The target is a glutaredoxin-like domain from Psychrobacter: MHNNSIEVLRARVIAASPNLNTTENSNQWWLLGTSGCHLCDIAEQILAQFQSVQPITYQNVDIADFDEALMMDFATSIPVILTPSQRLNYPFSVMDLQQLLTS

The starting binder is a nanobody, numbered sequentially along its chain: QVQLVESGGGLVQPGGSLRLSCAASGRTFTFENAYWNAWFRQAPGQGLEAVATIIVSLDRPYYADSVKGRFTISRDNSKNTLYLQMNSLRAEDTAVYYCAAGDDSSPYDEYWGQGTLVTVSS

In silico complex, binder last:
Amino acid sequence: MHNNSIEVLRARVIAASPNLNTTENSNQWWLLGTSGCHLCDIAEQILAQFQSVQPITYQNVDIADFDEALMMDFATSIPVILTPSQRLNYPFSVMDLQQLLTS
Amino acid sequence: QVQLVESGGGLVQPGGSLRLSCAASGRTFTFENAYWNAWFRQAPGQGLEAVATIIVSLDRPYYADSVKGRFTISRDNSKNTLYLQMNSLRAEDTAVYYCAAGDDSSPYDEYWGQGTLVTVSS
């Protein structure tokens, strides 16, 4: 069981993802997934639809290179949206993304 | 209709071994073509813990730290069966073990077995 705050989880993702851009604002959304993930493609389509009405940006994070402990946190849940304060596992809709903004 | 059926649980002494099997039935589902295959466990009064996972597109197993080096997940595609080899068992491994798979067909579905009890007790 993880008692870790989202802050701790994000720090672990940063440590595992050397190409992740961490120099921008603290509100950045990450889409955690990997290649060959059909649901990850669907999640990108949902995010694109949401972007047409809300000015959000996000980065793709490839979990394939995560260390094993971190991989086990996400392996059965991808695609996952990780914000500075919240985690949202698939399935999700545009309405769920709107709720992420207002929480 | 997809069914996952676990077998191989039972009572074992610390340091012992068990092999869990999970046979899948149904014409439309195979572990080989699923999105992920996994074993979870739930100890009394605890939440579900992922024990061992295969992300099928990566074709490689991942383990919880508590079982790494002792447990091995594997799959026999010709029998459509998922396995968990559990060695060097400890009292803290006592739990109901569930096999599970995520199927990324549209719509996304998850399949879960009913569980098999493993009790490790001296």
């Amino acid at each position: 069981m993880h008692n870790n705050s989202i802050e701790v989880l994000r720090a672990r993702v940063i440590a595992a993802s050397p190409n992740l851009n961490t120099t921008e604002n603290s509100n950045q959304w990450w889409l955690l997934g990997t290649s060959g993930c059909h649901l990850c493609d669907i999640a990108e389509q949902i995010l694109a639809q949401f972007q047409s009405v809300q000015p959000i940006t996000y980065q793709n994070v490839d979990i394939a290179d995560f260390d094993e402990a971190l991989m086990m946190d996400f392996a059965t849940s991808i695609p996952v949206i990780l914000t500075p304060s919240q985690r949202l596992n698939y399935p999700f809709s545009v309405m769920d993304l709107q709720q992420l903004l207002t929480s | 209709q997809v069914q996952l059926v676990e077998s191989g649980g039972g009572l074992v002494q610390p340091g012992g071994s068990l092999r869990l099997s999970c046979a899948a039935s149904g014409r439309t589902f195979t572990f080989e073509n699923a999105y992920w295959n996994a074993w979870f466990r739930q100890a009394p009064g605890q939440g579900l813990e992922a024990v061992a996972t295969i992300i099928v597109s990566l074709d490689r197993p991942y383990y919880a730290d508590s079982v790494k080096g002792r447990f091995t997940i594997s799959r026999d595609n010709s029998k459509n069966t998922l396995y968990l080899q559990m060695n060097s068992l400890r009292a803290e491994d006592t739990a109901v073990y569930y096999c599970a798979a995520g199927d990324d067909s549209s719509p996304y579905d998850e399949y879960w077995g009913q569980g098999t009890l493993v009790t490790v007790s001296s």

Every structure and outcome here is a computed prediction, and none rests on a binding measurement.

## Candidate 1: Tyr108→Asn

With Tyr108→Asn in the binder's CDR3, predicted binding strength seems level with the starting design, our first incumbent. The tyrosine rests against target Leu39, whereas the shorter asparagine only grazes target Pro91. Binder Asp104 shifts from target Leu39 to His38, and binder Tyr35 loses its hydrogen bond to the backbone of target Ile78. Apparently the ring at 108 is dispensable in this setting, but removing it gains nothing, so the incumbent stays.

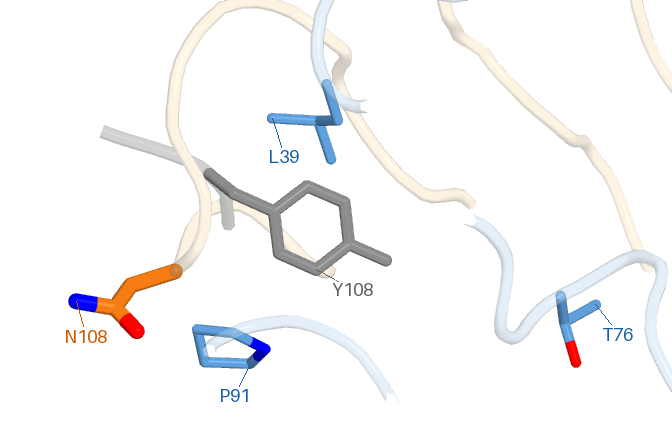
Tyr108→Asn, with the old side chain in gray, the new one in orange, and target Leu39, Thr76 and Pro91 in blue. Throughout, dashed lines are the polar contacts of just the one model drawn; only those that persist from model to model count as bonds in the text.

## Candidate 2: Trp36→Ser and Tyr62→Phe

For the variant combining Trp36→Ser in CDR1 with Tyr62→Phe in CDR2, predicted binding deteriorates sharply. In the incumbent, the tryptophan covers target Thr76 and the tyrosine lies along the target's helical residues Glu68, Met71 and Met72. The variant cannot be placed reliably on the target, so there are no new contacts to read. Losing an entire indole is chemically more drastic than losing a hydroxyl, but this pair cannot separate the two effects. Neither substitution is kept.

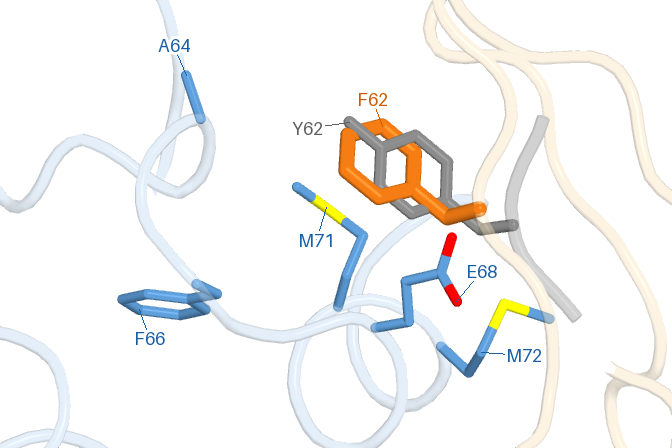
Tyr62→Phe with target Ala64, Phe66, Glu68, Met71 and Met72.

## Candidate 3: Trp36→Thr

If Trp36→Thr is made alone, the nanobody is expected to bind far worse. Again no trustworthy complex emerges, and this time a single position is responsible. Tryptophan offers target Thr76 a broad, flat face that a small polar side chain probably cannot replace. That suggests the serine at 36 could have been enough to sink the previous candidate. Trp36 stays.

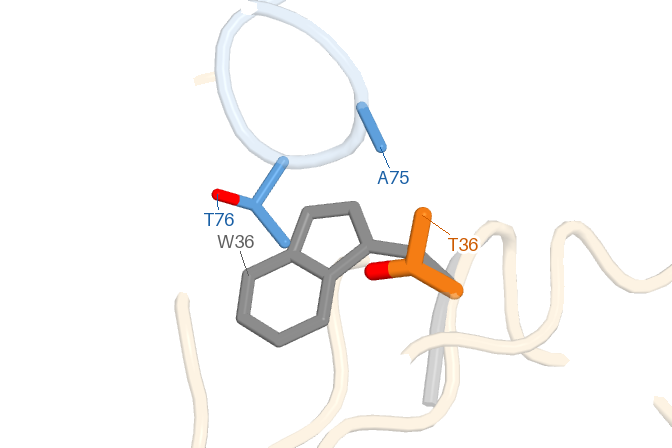
Trp36→Thr laid onto the incumbent's pose, beside target Ala75 and Thr76.

## Candidate 4: Asp104→Ser

The Asp104→Ser substitution in CDR3 is predicted to be neutral for binding. Aspartate leans on target Leu39, while serine just brushes target His38. Binder Tyr108 also loses contact with that leucine, and the hydrogen bond from binder Tyr35 to target Ile78 disappears. That bond has now gone twice without a clear penalty, so neither it nor the charge at 104 looks essential here. The incumbent is unchanged.

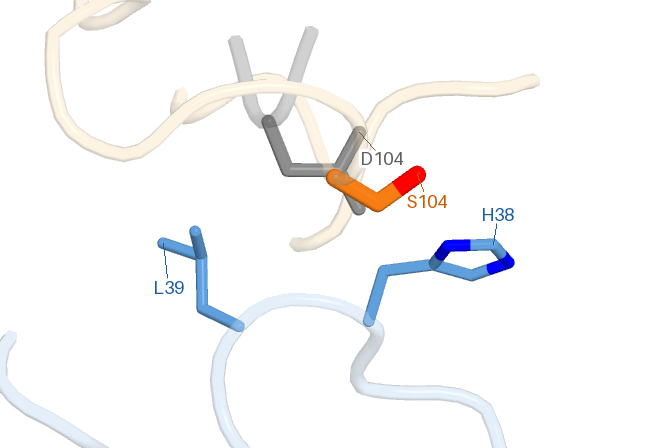
Asp104→Ser next to target His38 and Leu39.

## Candidate 5: Thr53→Ser and Leu58→Asn

Thr53→Ser with Leu58→Asn, both in CDR2, comes out as a large predicted regression from the incumbent. Binder Thr53 normally meets target Met72 and Ala75, and binder Leu58 meets target Ala64; the variant has no dependable binding geometry. Both substitutions take nonpolar surface away from nonpolar partners, one by deleting a methyl group and the other by introducing an amide. Either or both could be at fault, and both are dropped.

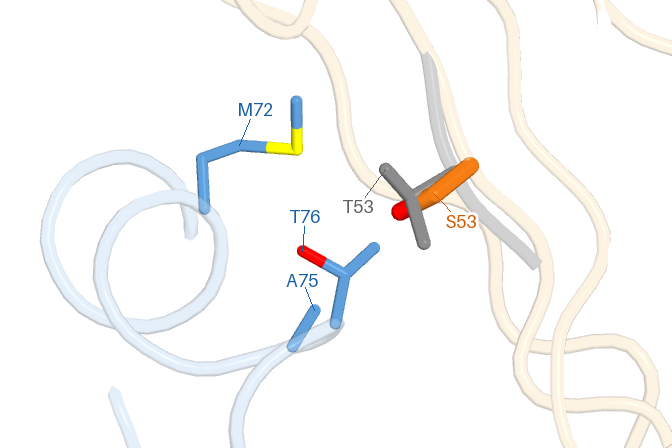
Thr53→Ser superimposed on the incumbent's pose, with target Met72, Ala75 and Thr76.

## Candidate 6: Trp36→Asn, Leu58→Phe and Tyr108→Leu

With one substitution in each CDR, Trp36→Asn, Leu58→Phe and Tyr108→Leu, computed binding strength is far below the incumbent's. The original side chains touch target Thr76, Ala64 and Leu39, respectively, and where their replacements sit is uncertain. Another small polar residue at 36 fits the earlier failures, so this rejected candidate says little about phenylalanine at 58 or leucine at 108.

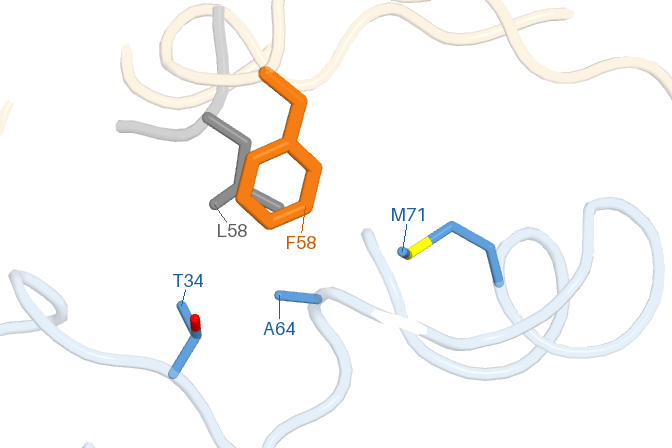
Leu58→Phe with target Thr34, Ala64 and Met71.

## Candidate 7: Thr53→Phe and Tyr108→Phe

For the Thr53→Phe and Tyr108→Phe variant, modelled binding deteriorates severely, and the incumbent stands. No convincing docked arrangement is available to inspect. Phenylalanine at 108 keeps the ring that met target Leu39, at a position that has already tolerated asparagine. Suspicion therefore falls on 53, where a bulky ring may not fit against target Met72 and Ala75, although that substitution is not isolated here.

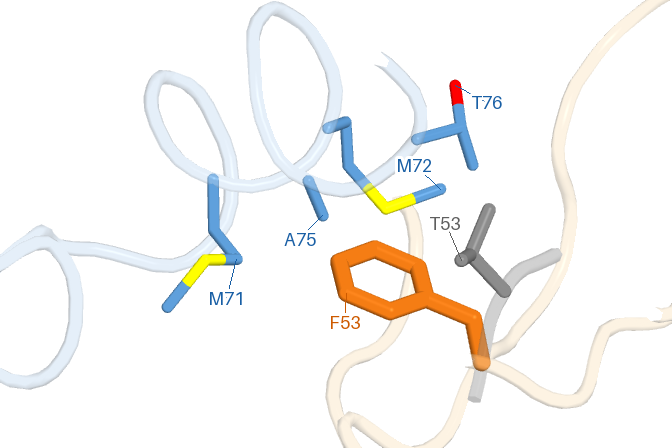
Thr53→Phe beside target Met71, Met72, Ala75 and Thr76.

## Candidate 8: Pro61→Ala and Gly102→Arg

If Pro61→Ala in CDR2 and Gly102→Arg in CDR3 are made together, the nanobody is predicted to bind better. Position 61 only skims target Glu68 with either residue. Glycine at 102 has no lasting contact, but arginine reaches target Leu39 and hydrogen-bonds to the backbone of target Ile78. Binder Pro107 and Tyr108 pick up target Tyr90 and Pro91, respectively.

In exchange, binder Tyr35 loses its bond to target Ile78, and binder Thr53 and Ile55 ease away from target Ala75 and Met71. Filling the space at 102 is the more visible explanation, though removing a proline could also relax CDR2. Both substitutions enter the new incumbent.

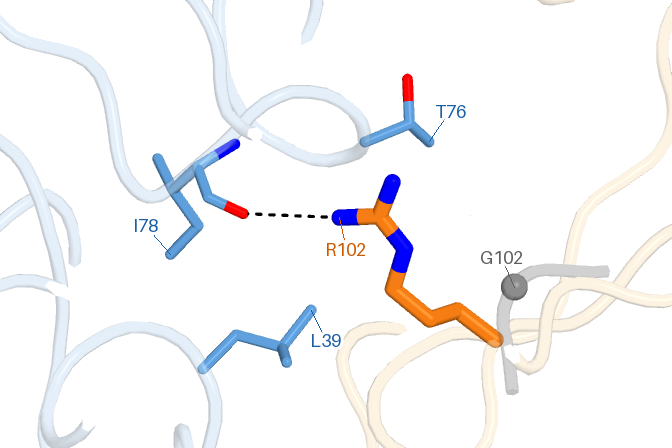
Gly102→Arg with target Leu39, Thr76 and Ile78.

## Candidate 9: Leu58→Ile

The Leu58→Ile substitution hurts predicted binding and is not kept. Leucine sits against target Ala64, whereas isoleucine makes only glancing contact with the target loop at Thr34 and Ser35. A regained contact between binder Tyr35 and target Leu39 does not compensate. The two side chains are equal in size and both hydrophobic, so shape is the likely issue: isoleucine branches closer to the backbone and puts its bulk in a different place.

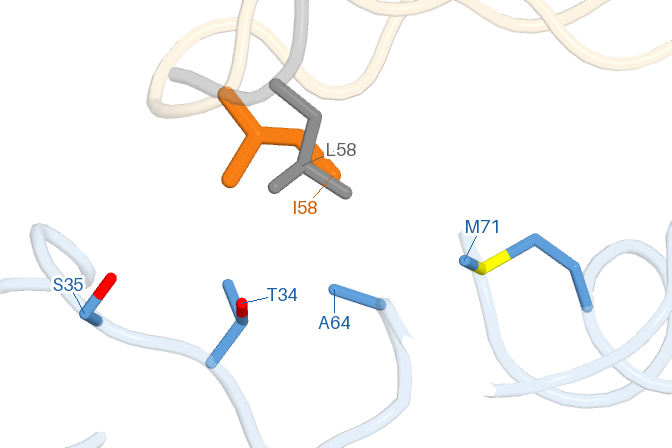
Leu58→Ile among target Thr34, Ser35, Ala64 and Met71.

## Candidate 10: Ser57→Thr, Pro107→Ile and Tyr108→Trp

Ser57→Thr in CDR2, with Pro107→Ile and Tyr108→Trp in CDR3, amounts to no predicted change from the incumbent. At 57, a hydrogen bond to the backbone of target Ser35 gives way to contact with target Gly36. Proline at 107 touches target Leu39 and Tyr90, while isoleucine hardly reaches the latter. Tryptophan at 108 meets target Pro91 just as tyrosine does. These positions seem accommodating, unless gains and losses cancel, and none of the three is adopted.

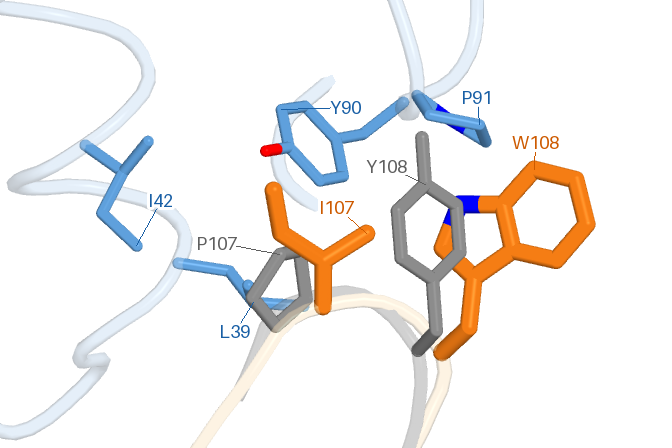
Pro107→Ile and Tyr108→Trp with target Leu39, Ile42, Tyr90 and Pro91.

## Candidate 11: Arg102→Leu and Ser105→Lys

For the CDR3 pair Arg102→Leu and Ser105→Lys, computed binding strength seems about level with the incumbent, which stays. Leucine preserves the contact with target Leu39, but its side chain cannot hydrogen-bond to target Ile78. Lysine at 105 gives up serine's faint touch on target His38 and finds no stable partner.

Elsewhere, binder Asp104 and Tyr108 engage target His38 and binder Tyr35 reaches target Thr34, while CDR3 contacts with target Tyr90 and Pro91 lapse. Covering Leu39 may matter more at 102 than arginine's charge, although these rearrangements could mask a loss.

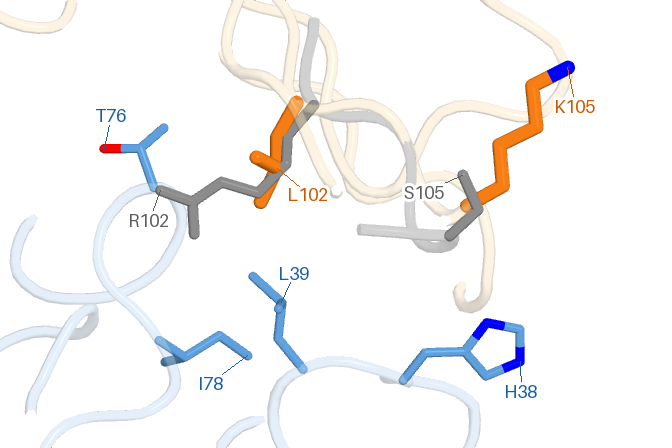
Arg102→Leu and Ser105→Lys near target His38, Leu39, Thr76 and Ile78.

## Candidate 12: Thr53→Ser

With Thr53→Ser on its own, predicted binding deteriorates greatly. Both side chains only lightly touch target Met72, Ala75 and Thr76, and the one contact lost is between binder Pro107 and target Tyr90. The contacts do not explain so large a drop. Threonine's methyl group might fill a small gap or help hold CDR2 in shape. Taken with the phenylalanine variant, this suggests a narrow size requirement, and Thr53 is retained.

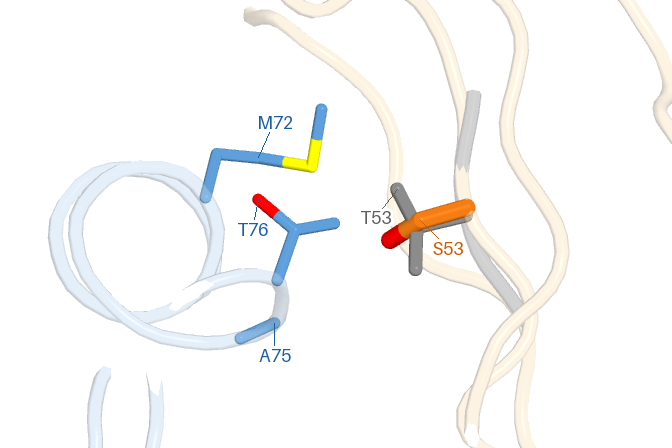
Thr53→Ser facing target Met72, Ala75 and Thr76.

## Candidate 13: Trp36→Tyr

Make Trp36→Tyr, and the nanobody is expected to bind better. Tyrosine still presents an aromatic face to target Thr76, which serine, threonine and asparagine cannot do. Binder Arg102 also gains a hydrogen bond to that residue's backbone, while binder Pro107 and Tyr108 let go of target Tyr90 and Pro91, respectively. The smaller ring may preserve the packing while letting its neighbours settle differently. Tyr36 joins the incumbent.

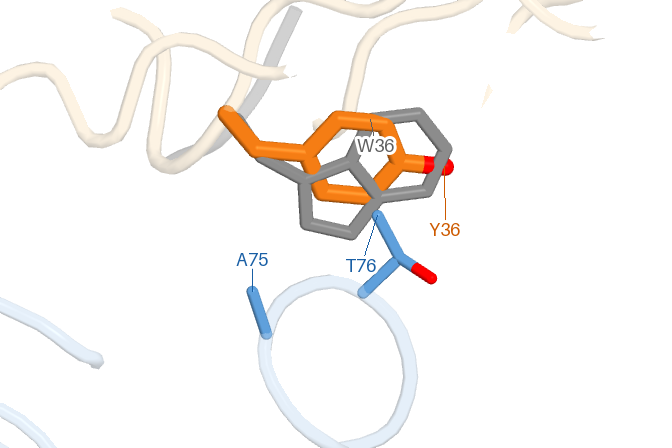
Trp36→Tyr beside target Ala75 and Thr76.

## Candidate 14: Ser57→Gly

The Ser57→Gly substitution is predicted to hurt binding. Serine hydrogen-bonds to the backbone of target Ser35, and glycine has no consistent contact at all. Threonine lost the same bond in candidate 10 without an overall penalty, but it still touched target Gly36. The likely need is therefore some contact with this target loop, and glycine may also make CDR2 floppier. Ser57 stays.

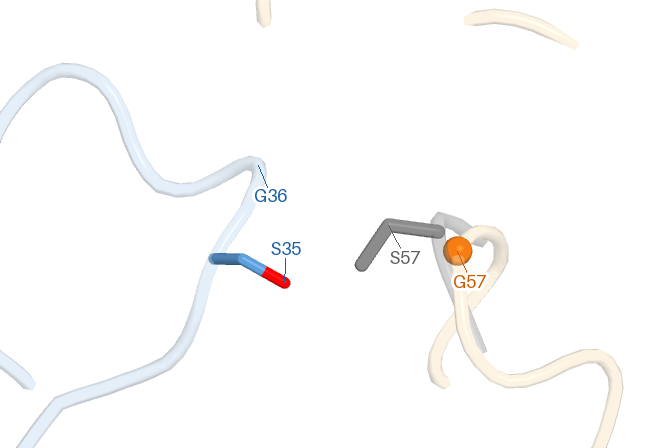
Ser57→Gly next to target Ser35 and Gly36.

## Candidate 15: Tyr36→Leu, Ser57→Asn and Tyr108→Val

Together, Tyr36→Leu, Ser57→Asn and Tyr108→Val give a large regression in modelled binding and are discarded. Leucine at 36 keeps target Thr76 and adds Ala75. Asparagine at 57 keeps the bond to target Ser35 and adds Gly36, and binder Thr53 closes on target Met72. Valine at 108, however, loses tyrosine's contacts with target Leu39 and Tyr90.

Added contacts evidently need not mean a better design. Given the earlier tolerance at 108, the missing aromatic ring at 36 is a reasonable suspect, but the three effects cannot be separated.

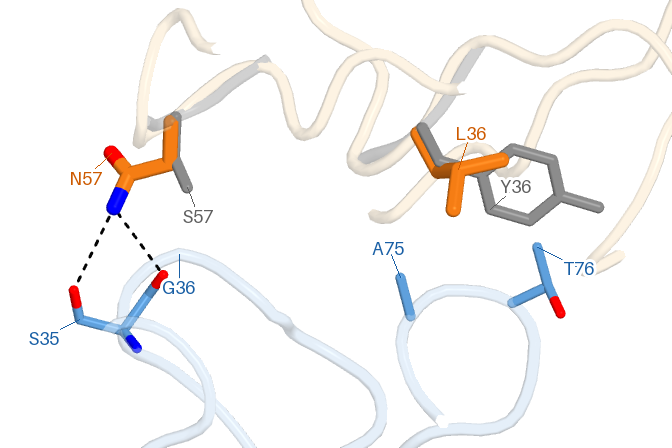
Ser57→Asn and Tyr36→Leu with target Ser35, Gly36, Ala75 and Thr76.

## Candidate 16: Tyr35→Leu, Tyr62→Leu and Arg102→Leu

With Tyr35→Leu in CDR1, Tyr62→Leu in CDR2 and Arg102→Leu in CDR3, predicted binding strength is higher than the incumbent's. Each leucine keeps its predecessor's packing partners on the target: Cys37 and Ile78 for position 35; Glu68, Met71 and Met72 for 62; and Leu39 for 102. Hydrogen bonds to the target backbone disappear, from binder Tyr35 to Ala75 and from binder Arg102 to Thr76 and Ile78.

Meanwhile binder Thr53, Ile55 and Ser57 gain contact with target Ala75, Met71 and Gly36, respectively. Compact nonpolar side chains may let CDR2 seat more closely while avoiding the cost of burying polar groups. No single leucine can take the credit, and all three are carried forward.

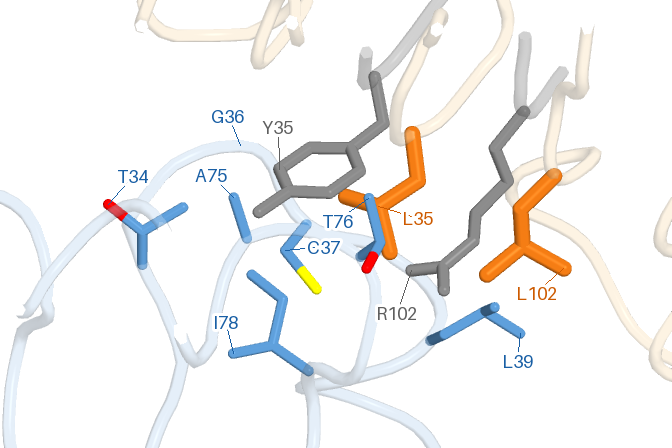
Tyr35→Leu and Arg102→Leu with target residues including Cys37, Leu39, Ala75, Thr76 and Ile78.

## Candidate 17: Tyr36→Trp

For the Tyr36→Trp variant, predicted binding persists essentially unchanged. Either ring lies against target Thr76. Tyrosine's earlier advantage thus seems to depend on its surroundings, perhaps on the hydrogen bond from binder Arg102, which is now a leucine. The consistent theme is an aromatic side chain at 36, and the incumbent keeps its tyrosine.

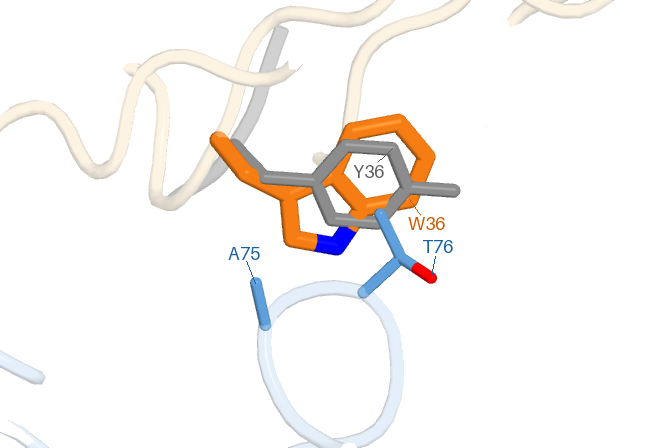
Tyr36→Trp with target Ala75 and Thr76.

## What the predictions favor

The best design overall is candidate 16, which has a confidently modelled interface and is predicted to bind far better than the start. Its net substitutions are Tyr35→Leu, Trp36→Tyr, Pro61→Ala, Tyr62→Leu and Gly102→Leu.

Its sequence is: QVQLVESGGGLVQPGGSLRLSCAASGRTFTFENALYNAWFRQAPGQGLEAVATIIVSLDRALYADSVKGRFTISRDNSKNTLYLQMNSLRAEDTAVYYCAALDDSSPYDEYWGQGTLVTVSS

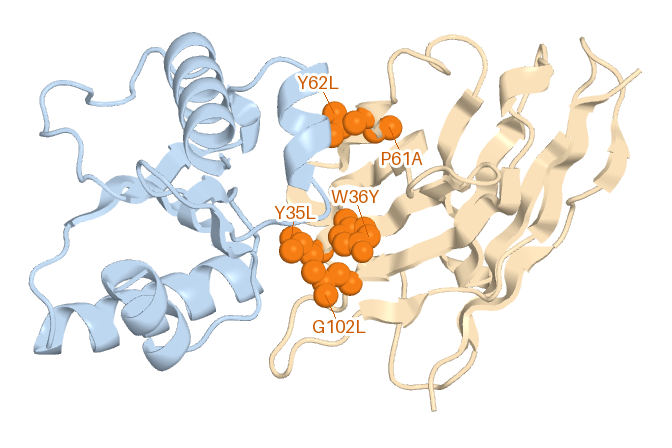
The whole final complex, with the target in pale blue, the binder in pale orange and the side chains that differ from the start as orange spheres.

The predictions favor closely fitted, largely nonpolar packing on this target. The clearest preferences on the binder are tyrosine or tryptophan at 36 over target Thr76, threonine at 53 against target Met72 and Ala75, and leucine at 58 reaching target Ala64. Leucines at 35, 62 and 102 are favored as a set, covering the target's Cys37 and Ile78, its Met71 and Met72, and its Leu39. Position 57 does best with a side chain that reaches the target's Ser35–Gly36 loop, as serine does.

Several binder residues support the modelled interface without having been varied: Phe40 on target Thr76, Ile55 on target Met71 and Ala75, Arg60 bonding to the backbone of target Ala64, and Tyr63 and Lys68 holding target Glu68 through a backbone hydrogen bond and a salt bridge. Binder positions 104, 105, 107 and 108 appear more forgiving.

The predictions argue against small polar residues at 36, serine at 53, glycine at 57 and isoleucine at 58, and less certainly against leucine at 36 or a bulky ring at 53. At 53 and 58 in particular, they favor keeping the exact side-chain shape, since even a conservative substitution costs predicted binding.